# Shaping a minibinder against a rhodanese-like protein

Our target is a rhodanese-like domain-containing protein from Malacoplasma iowae, and the sequence we use may represent just one domain of it. The site is a largely polar surface of helices and loops, with acidic and basic side chains close together and a few hydrophobic ones among them.

Here is the target: MKNITWKSVLEKQNKDNVIVDIRDKETFDQLKINNDVINLNKDMIDNNQINLDKSKKYYIYCNRGMKSKEITEKLSKMGYDTSNIEGGYQEYIKNKK

And here is our starting point, a helical minibinder of 63 residues: NEIEEIAASLTEEDLVELDAELDELEDLEEEDKENGTLSEEERRQVRERKRAIIEILKAYAAL

Here is the predicted structure of the unmutated complex.
């Protein structure tokens, strides 16, 4: 499984390097780190609404970085190019200040 | 307002605890969706507490 830091992923973010928030919709809507982040929550995964492009790179985060490791591995086994963002939202908000 | 006062007083340890509690509440909701483990009252309490945490974290991010 691939891991990346917030510093690195924020420098790479563009149309082909996409940050994915896997938290539920309410948390994502209120706490997403910027407007270019997409949500892939459990409801979407359970309903097979994984609308990702296998030609792009995805950088996955959650609250503390634990659940995102599982989802990163799951998506990688499905053929997506995924990396886990170390420390999740918790690390991002600590470093923002 | 009370939320802004709470947000302004948060320590780093408080943030870690709020994020951990948010993770726990999300886990409870996921288990409930899969296995029906919460009562209606417990489901309401979980939702209410989760929203309170989200408001606090949102206010903190705006400081």
């Amino acid at each position: 499984m691939k891991n990346i830091t917030w510093k690195s992923v924020l420098e790479k973010q563009n149309k082909d390097n996409v940050i994915v928030d896997i938290r539920d919709k309410e948390t994502f809507d209120q706490l997403k780190i910027n407007n270019d982040v997409i949500n892939l929550n459990k409801d979407m995964i359970d309903n097979n609404q994984i609308n990702l492009d296998k030609s792009k790179k995805y950088y996955i985060y959650c609250n503390r970085g634990m659940k995102s490791k599982e989802i990163t591995e799951k998506l990688s086994k499905m053929g997506y190019d995924t990396s886990n963002i170390e420390g999740g939202y918790q690390e991002y908000i600590k470093n923002k200040k | 307002n009370e939320i802004e006062e709470i947000a302004a007083s948060l320590t780093e340890e408080d943030l870690v605890e709020l994020d951990a509690e948010l993770d726990e509440l999300e886990d409870l909701e996921e288990e409930d969706k899969e296995n029906g483990t919460l009562s209606e009252e417990e489901r309401r309490q979980v939702r209410e507490r989760k929203r309170a945490i989200i408001e606090i974290l949102k206010a903190y991010a705006a400081l």

None of these binders has been made or tested, so every structure and binding effect is a prediction. We compare each mutant with the best design so far, which we call the template, and every substitution is in the binder.

## 1. D23S+E30Q+I54L+L57F

We begin with both of the binder's contacting helices. On helix 2, D23 hydrogen-bonds to target N63 and forms a salt bridge with target R64, while E30 rests against target K42. On helix 3, I54 lies across target E26, T27, Q30 and L31, and L57 also meets that leucine.

The combination is predicted to be deleterious, and the template stays. The mutant has no reliable docked position. Removing acids beside basic target residues could be responsible, as could the bulkier phenylalanine, but we cannot separate them here.

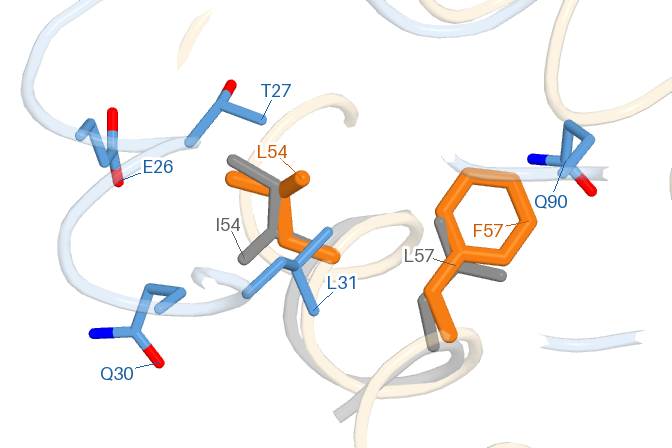
I54L and L57F near target E26, T27, Q30, L31 and Q90, with old side chains in gray, new ones in orange and target residues in blue. Throughout, dashed lines are the polar contacts of just the one model drawn; some don't hold up in repeat predictions, and the text doesn't count them.

## 2. L22V

Binder L22, in helix 2, leans against target N63. Valine keeps the position hydrophobic but shortens it.

The result is a large predicted loss, with no convincing binding arrangement left. Valine branches close to the backbone and suits helices less well than leucine, so it may both fall short of the target and unsettle the helix.

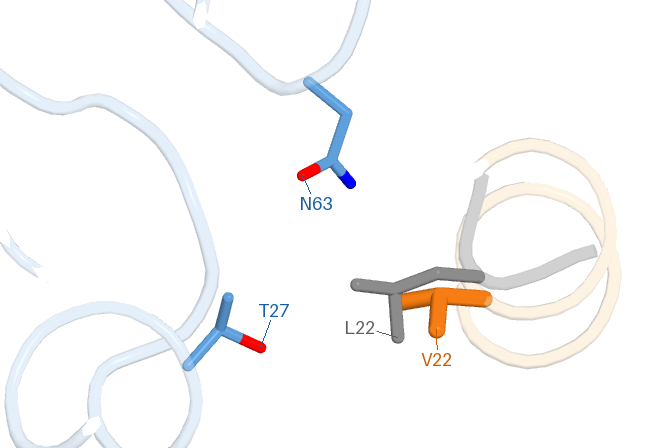
L22V, shown with target T27 and N63.

## 3. D23Q

Now we change binder D23 alone. Its carboxylate engages target N63 and R64, and glutamine is longer and uncharged.

This is predicted to be deleterious, and the complex becomes uncertain. Neither serine nor glutamine can form the salt bridge, so both mutants at this position are consistent with a need for negative charge beside the target's arginine.

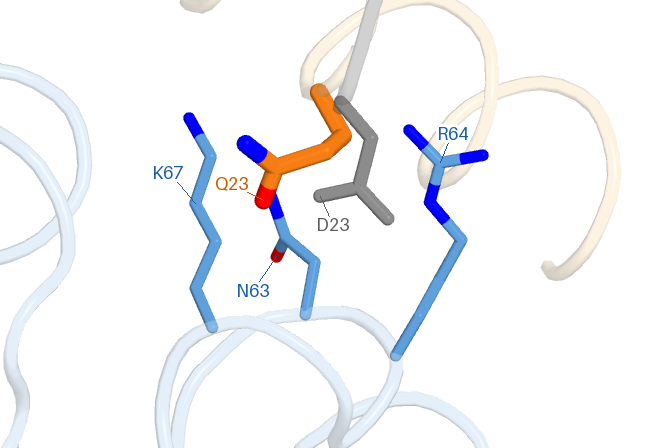
D23Q, shown with target N63, R64 and K67.

## 4. D19F

One helical turn earlier, binder D19 sits against target Q90. We exchange this small acid for an aromatic ring.

We get a large predicted gain, and D19F enters the template. The phenylalanine reaches target N63, R64, Y89, Q90 and I93. Elsewhere, binder A61 gains contact with target I93, while binder A20 and D23 lose packing against target R64 and N63, respectively. The ring probably fills a space lined by tyrosine, isoleucine and the stems of polar side chains, where an aspartate would be costly to bury.

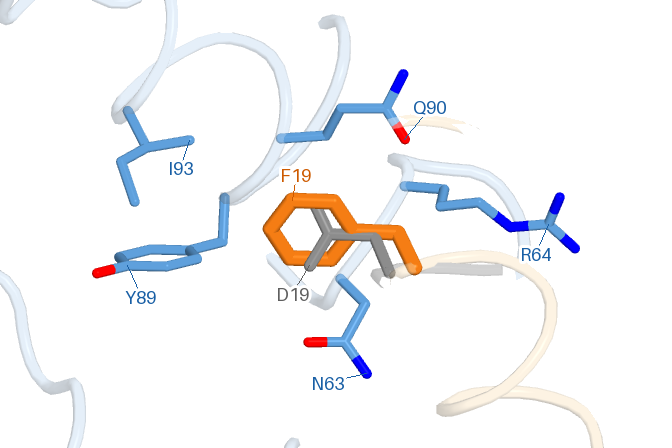
D19F among target N63, R64, Y89, Q90 and I93.

## 5. E12W+D27Y+A61P+L63R

In helix 2, binder E12 and D27 form salt bridges with target K94 and K67, respectively. At the end of helix 3, binder A61 touches target I93 and makes a backbone hydrogen bond to target K96. The binder's terminal L63 just grazes target K97.

Together, these substitutions are predicted to be deleterious. W12 lies against target Q90 and K94, but Y27 and P61 find no lasting partner, and R63 only brushes target Y89 and K96. Binder E30 picks up the bridge to target K67, and binder K58 settles against target Q30. These additions apparently do not repay the lost bridges and backbone bond, although no single substitution can be blamed.

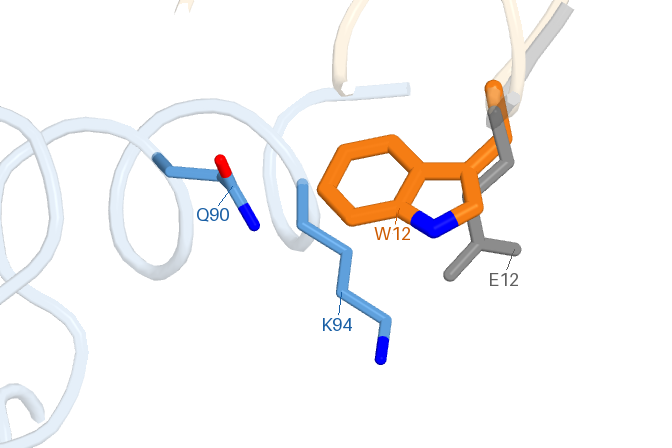
E12W, shown with target Q90 and K94.

## 6. E30Y

Binder E30, toward the far end of helix 2, lies against target K42. What does a tyrosine do here?

The substitution is predicted to be neutral, so we leave it out of this template. The ring keeps the lysine contact and its hydroxyl bonds to target D46. However, binder E26 loses its hydrogen bond to target N63 and presses against target D24, and binder I54 loses target T27. The changes may simply cancel.

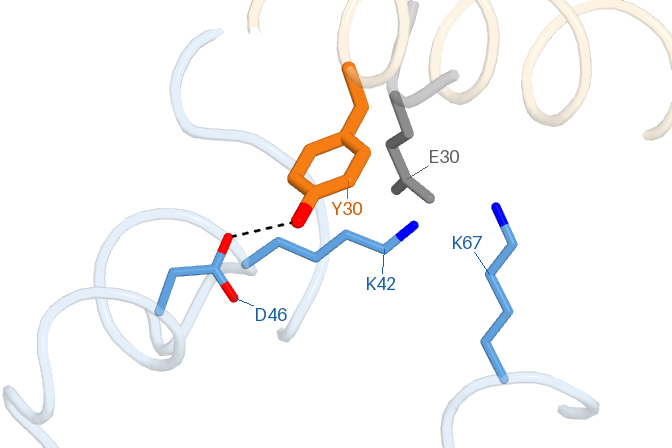
E30Y, shown with target K42, D46 and K67.

## 7. A20V

In the template, binder A20 on helix 2 scarcely reaches target R64. Valine adds a little hydrophobic bulk.

Predicted binding is essentially unchanged, and we keep alanine. V20 does rest on the arginine, and binder E30 gains a salt bridge to target K42. An extra contact, then, need not make a better design.

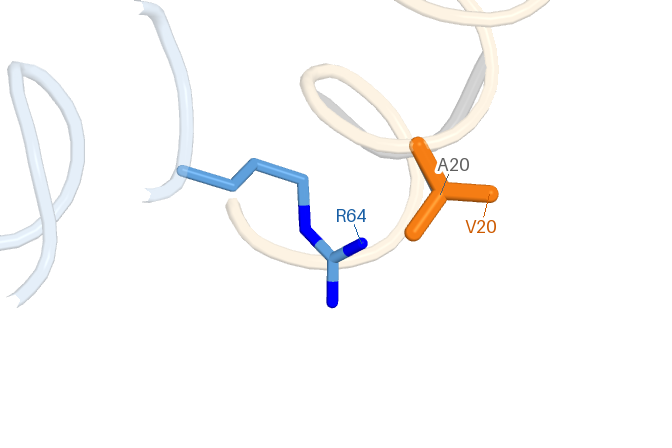
A20V beside target R64.

## 8. E26M

Binder E26, in helix 2, hydrogen-bonds to target N63 and lies near the like-charged target D24. Methionine has a similar reach without the charge.

This substitution is predicted to be beneficial and joins the template. M26 gives up the hydrogen bond and lies against target T27. The likely explanation is that relieving the repulsion and adding a flexible nonpolar contact are worth more than that bond.

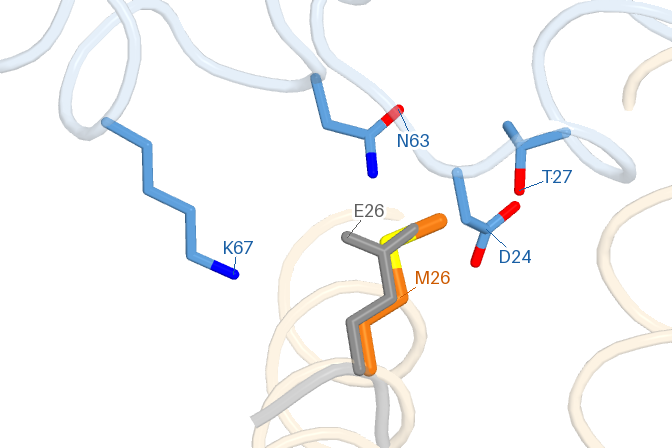
E26M, shown with target D24, T27, N63 and K67.

## 9. A20V

We return to binder A20 with M26 in place. The alanine still makes only a glancing contact with target R64.

Again valine is predicted to be neutral, and the template stands. It packs against the arginine as before, so in both backgrounds this contact seems to add little.

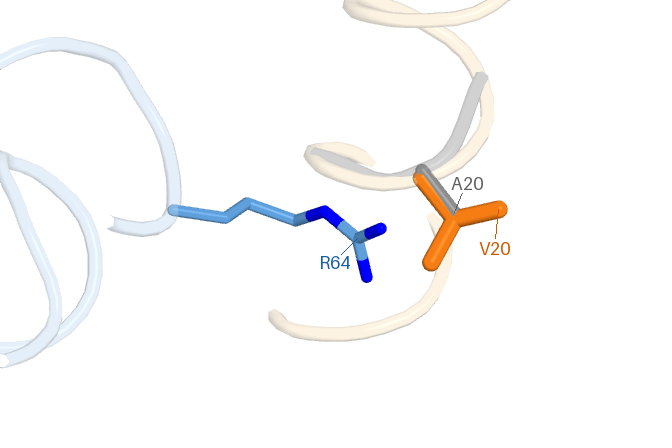
A20V and target R64 in the M26 background.

## 10. E12Q

Near the start of helix 2, binder E12 lies along target K94 and pairs with its charge. Glutamine keeps the shape but removes the charge.

We see neither a predicted gain nor a loss, and E12 stays. Q12 hardly contacts the lysine, which suggests that this bridge is dispensable, perhaps because water competes for it.

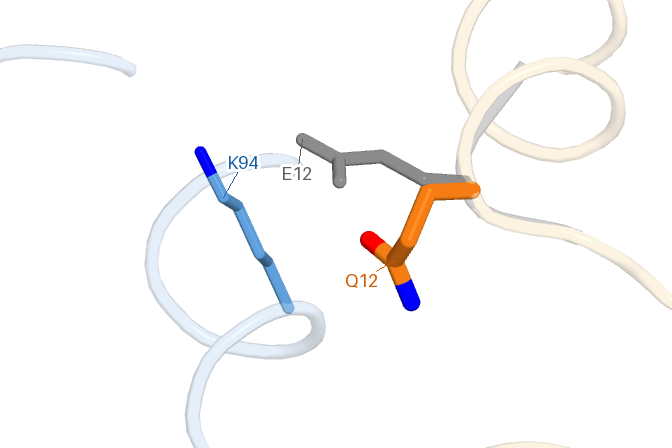
E12Q beside target K94.

## 11. E12D

Next we keep the charge of binder E12, the partner of target K94, and shorten the side chain.

This too is predicted to be neutral and is not retained. Aspartate only skims the lysine. Neither charge nor length appears to matter much in these conservative changes.

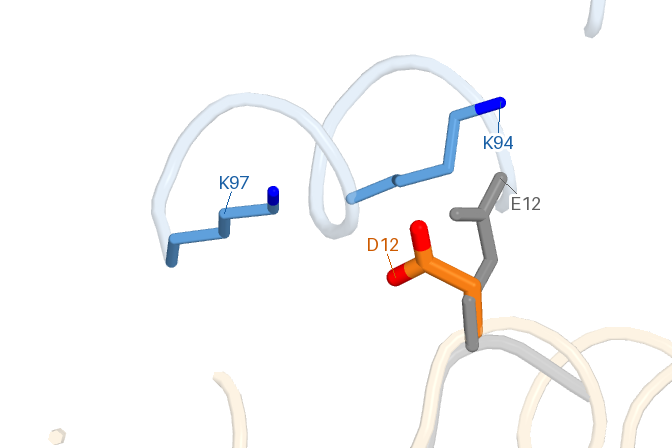
E12D, shown with target K94 and K97.

## 12. V16A+E30Y+K33R+I54L

Along helix 2, binder V16 brushes target Q90, E30 rests on target K42, and K33 forms a salt bridge with target D43. On helix 3, binder I54 contacts target T27, Q30 and L31.

The set yields a predicted gain and becomes our template. A16 still only brushes its neighbour, Y30 lies on target K42 and bonds to target D46, and R33 preserves the bridge. L54 now covers target E26, T27 and L31. Binder M26 shifts from target T27 to target R23 and D24, binder D23 regains its packing on target N63, and binder R51 loses packing on target E26.

The helices may be seated better overall, but we cannot credit one substitution. Recall that E30Y alone was neutral, and that I54L also appeared in a deleterious combination.

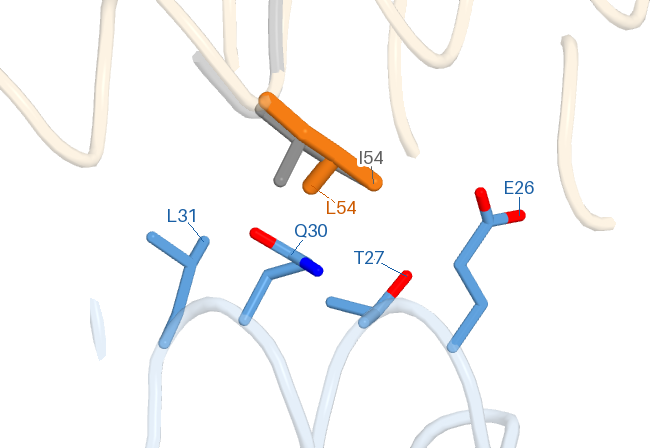
I54L, shown with target E26, T27, Q30 and L31.

## 13. K50Y

Binder K50, on helix 3, forms salt bridges with target D24 and E26. We replace it with tyrosine.

A predicted loss follows, so lysine stays. Y50 hydrogen-bonds to target D24 and T27, including the threonine's backbone, and lies against target E26. Meanwhile, binder D23 and M26 lose packing on target N63 and R23, respectively. Even with those new bonds, a neutral ring seems a poor replacement for a positive charge beside these acids.

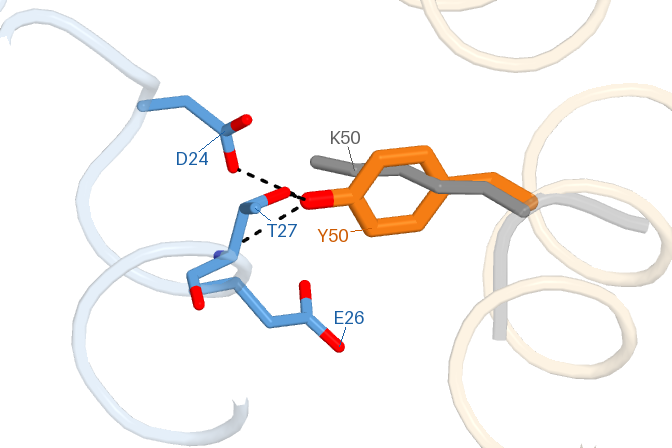
K50Y, shown with target D24, E26 and T27.

## 14. Y60F

Late in helix 3, binder Y60 rests against target I93 and K97. Phenylalanine removes only its hydroxyl.

The change is predicted to be neutral, and we keep tyrosine. F60 holds on to the isoleucine but lets go of the lysine, suggesting that the hydroxyl and the lysine contact contribute little.

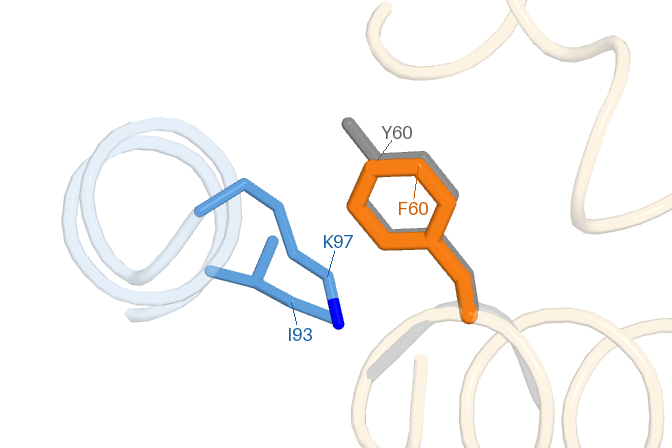
Y60F, shown with target I93 and K97.

## 15. M26R

Binder M26 now packs against target R23 and D24. Arginine brings a positive charge to this spot.

This is predicted to be strongly deleterious, leaving no dependable model of the complex. Although it could in principle pair with target D24, arginine may be repelled by target R23 or be hard to bury. Methionine outperforms both glutamate and arginine, so this mixed-charge patch seems to prefer an uncharged partner.

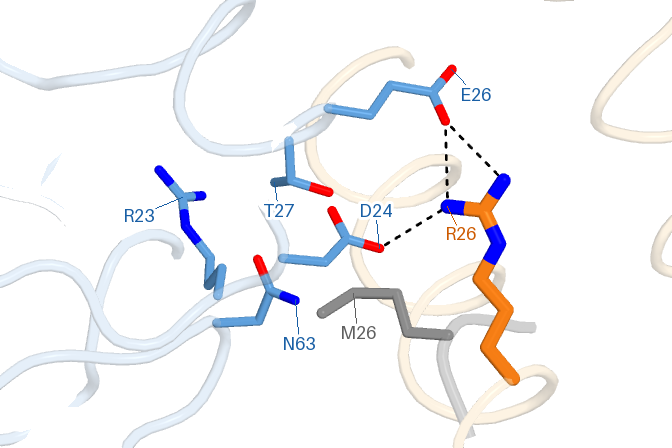
M26R, shown with target R23, D24, E26, T27 and N63.

## 16. L15P

Binder L15, early in helix 2, lies against target K94. Here we introduce proline.

The mutant shows a predicted loss and is set aside. P15 only grazes target I93, and binder E12 loses its packing on target K94, although binder D14 gains a bridge to that lysine. Proline cannot donate a helical backbone hydrogen bond, so local distortion probably adds to the cost of losing leucine.

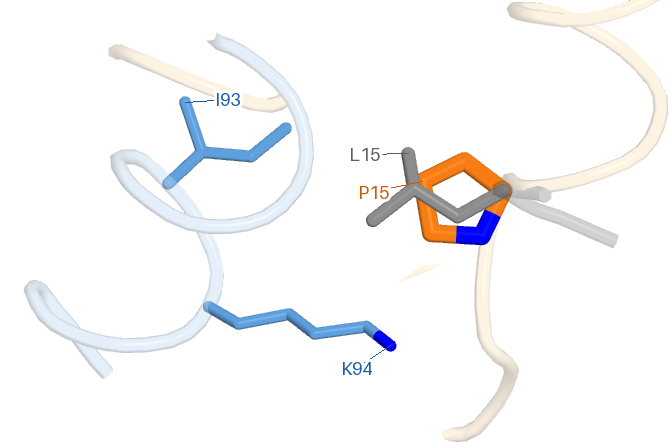
L15P, shown with target I93 and K94.

## 17. R33K

Binder R33 pairs with target D43. We restore the original lysine on its own.

The reversal is predicted to be neutral, and the template keeps arginine. Lysine makes the same salt bridge, so either base serves, and K33R is unlikely to explain the gain in mutant 12.

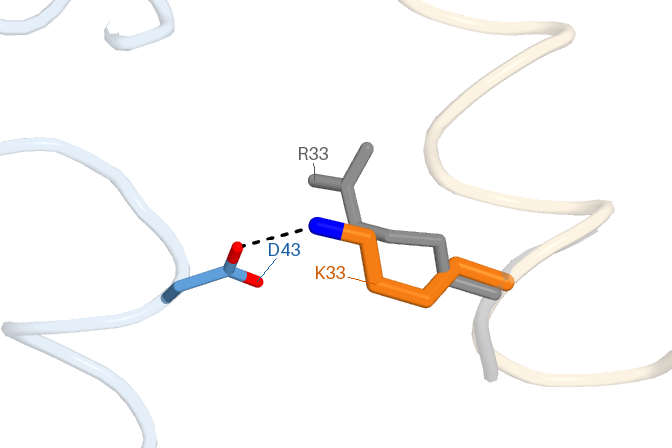
R33K beside target D43.

## 18. E12D

In the current template, binder E12 still packs against target K94 and forms a bridge to it. We try aspartate in this background.

Predicted binding holds steady, and glutamate remains. D12 makes only slight contact with the lysine, and binder D23 loses packing on target N63, at no evident cost.

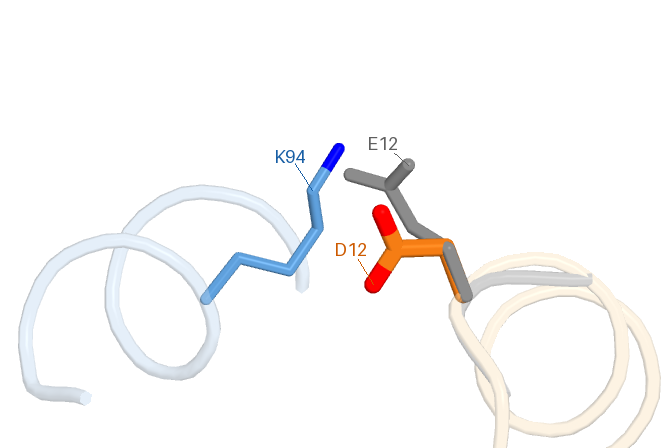
E12D and target K94 in the background of mutant 12.

## What the predictions favor

The best design is mutant 12, which carries V16A+D19F+E26M+E30Y+K33R+I54L. It represents a large predicted gain over the start, and its interface is modelled with confidence.

Its sequence is: NEIEEIAASLTEEDLAELFAELDELMDLEYEDRENGTLSEEERRQVRERKRAILEILKAYAAL

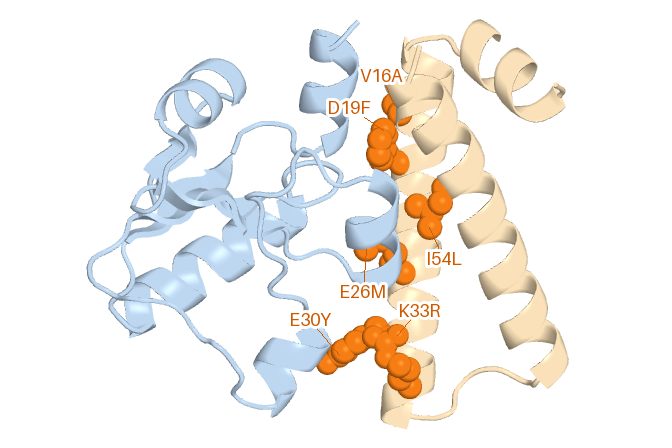
The whole final complex, with the target in pale blue, the binder in pale orange and side chains that differ from the start as orange spheres.

So what does this target want? Above all, the predictions favor an aromatic ring at binder position 19, reaching from target N63 and R64 to Y89 and I93. They also favor an uncharged, flexible side chain at binder position 26, an acid at 23 facing target R64, and a base at 50 facing target D24 and E26. Leucine is preferred at binder position 22, even though it no longer makes a clear target contact in the best design.

Around that core, binder L54 and L57 cover target L31, Y60 and A61 meet target I93, and Y30 and D27 engage target D46 and K67, respectively, though their individual contributions are less certain. The binder tolerates glutamine or either acid at 12, alanine or valine at 20, either base at 33, and phenylalanine at 60.

The predictions argue against charge at binder position 26, valine at 22, proline at 15, and giving up the charges at 23 and 50, even in exchange for new hydrogen bonds at 50.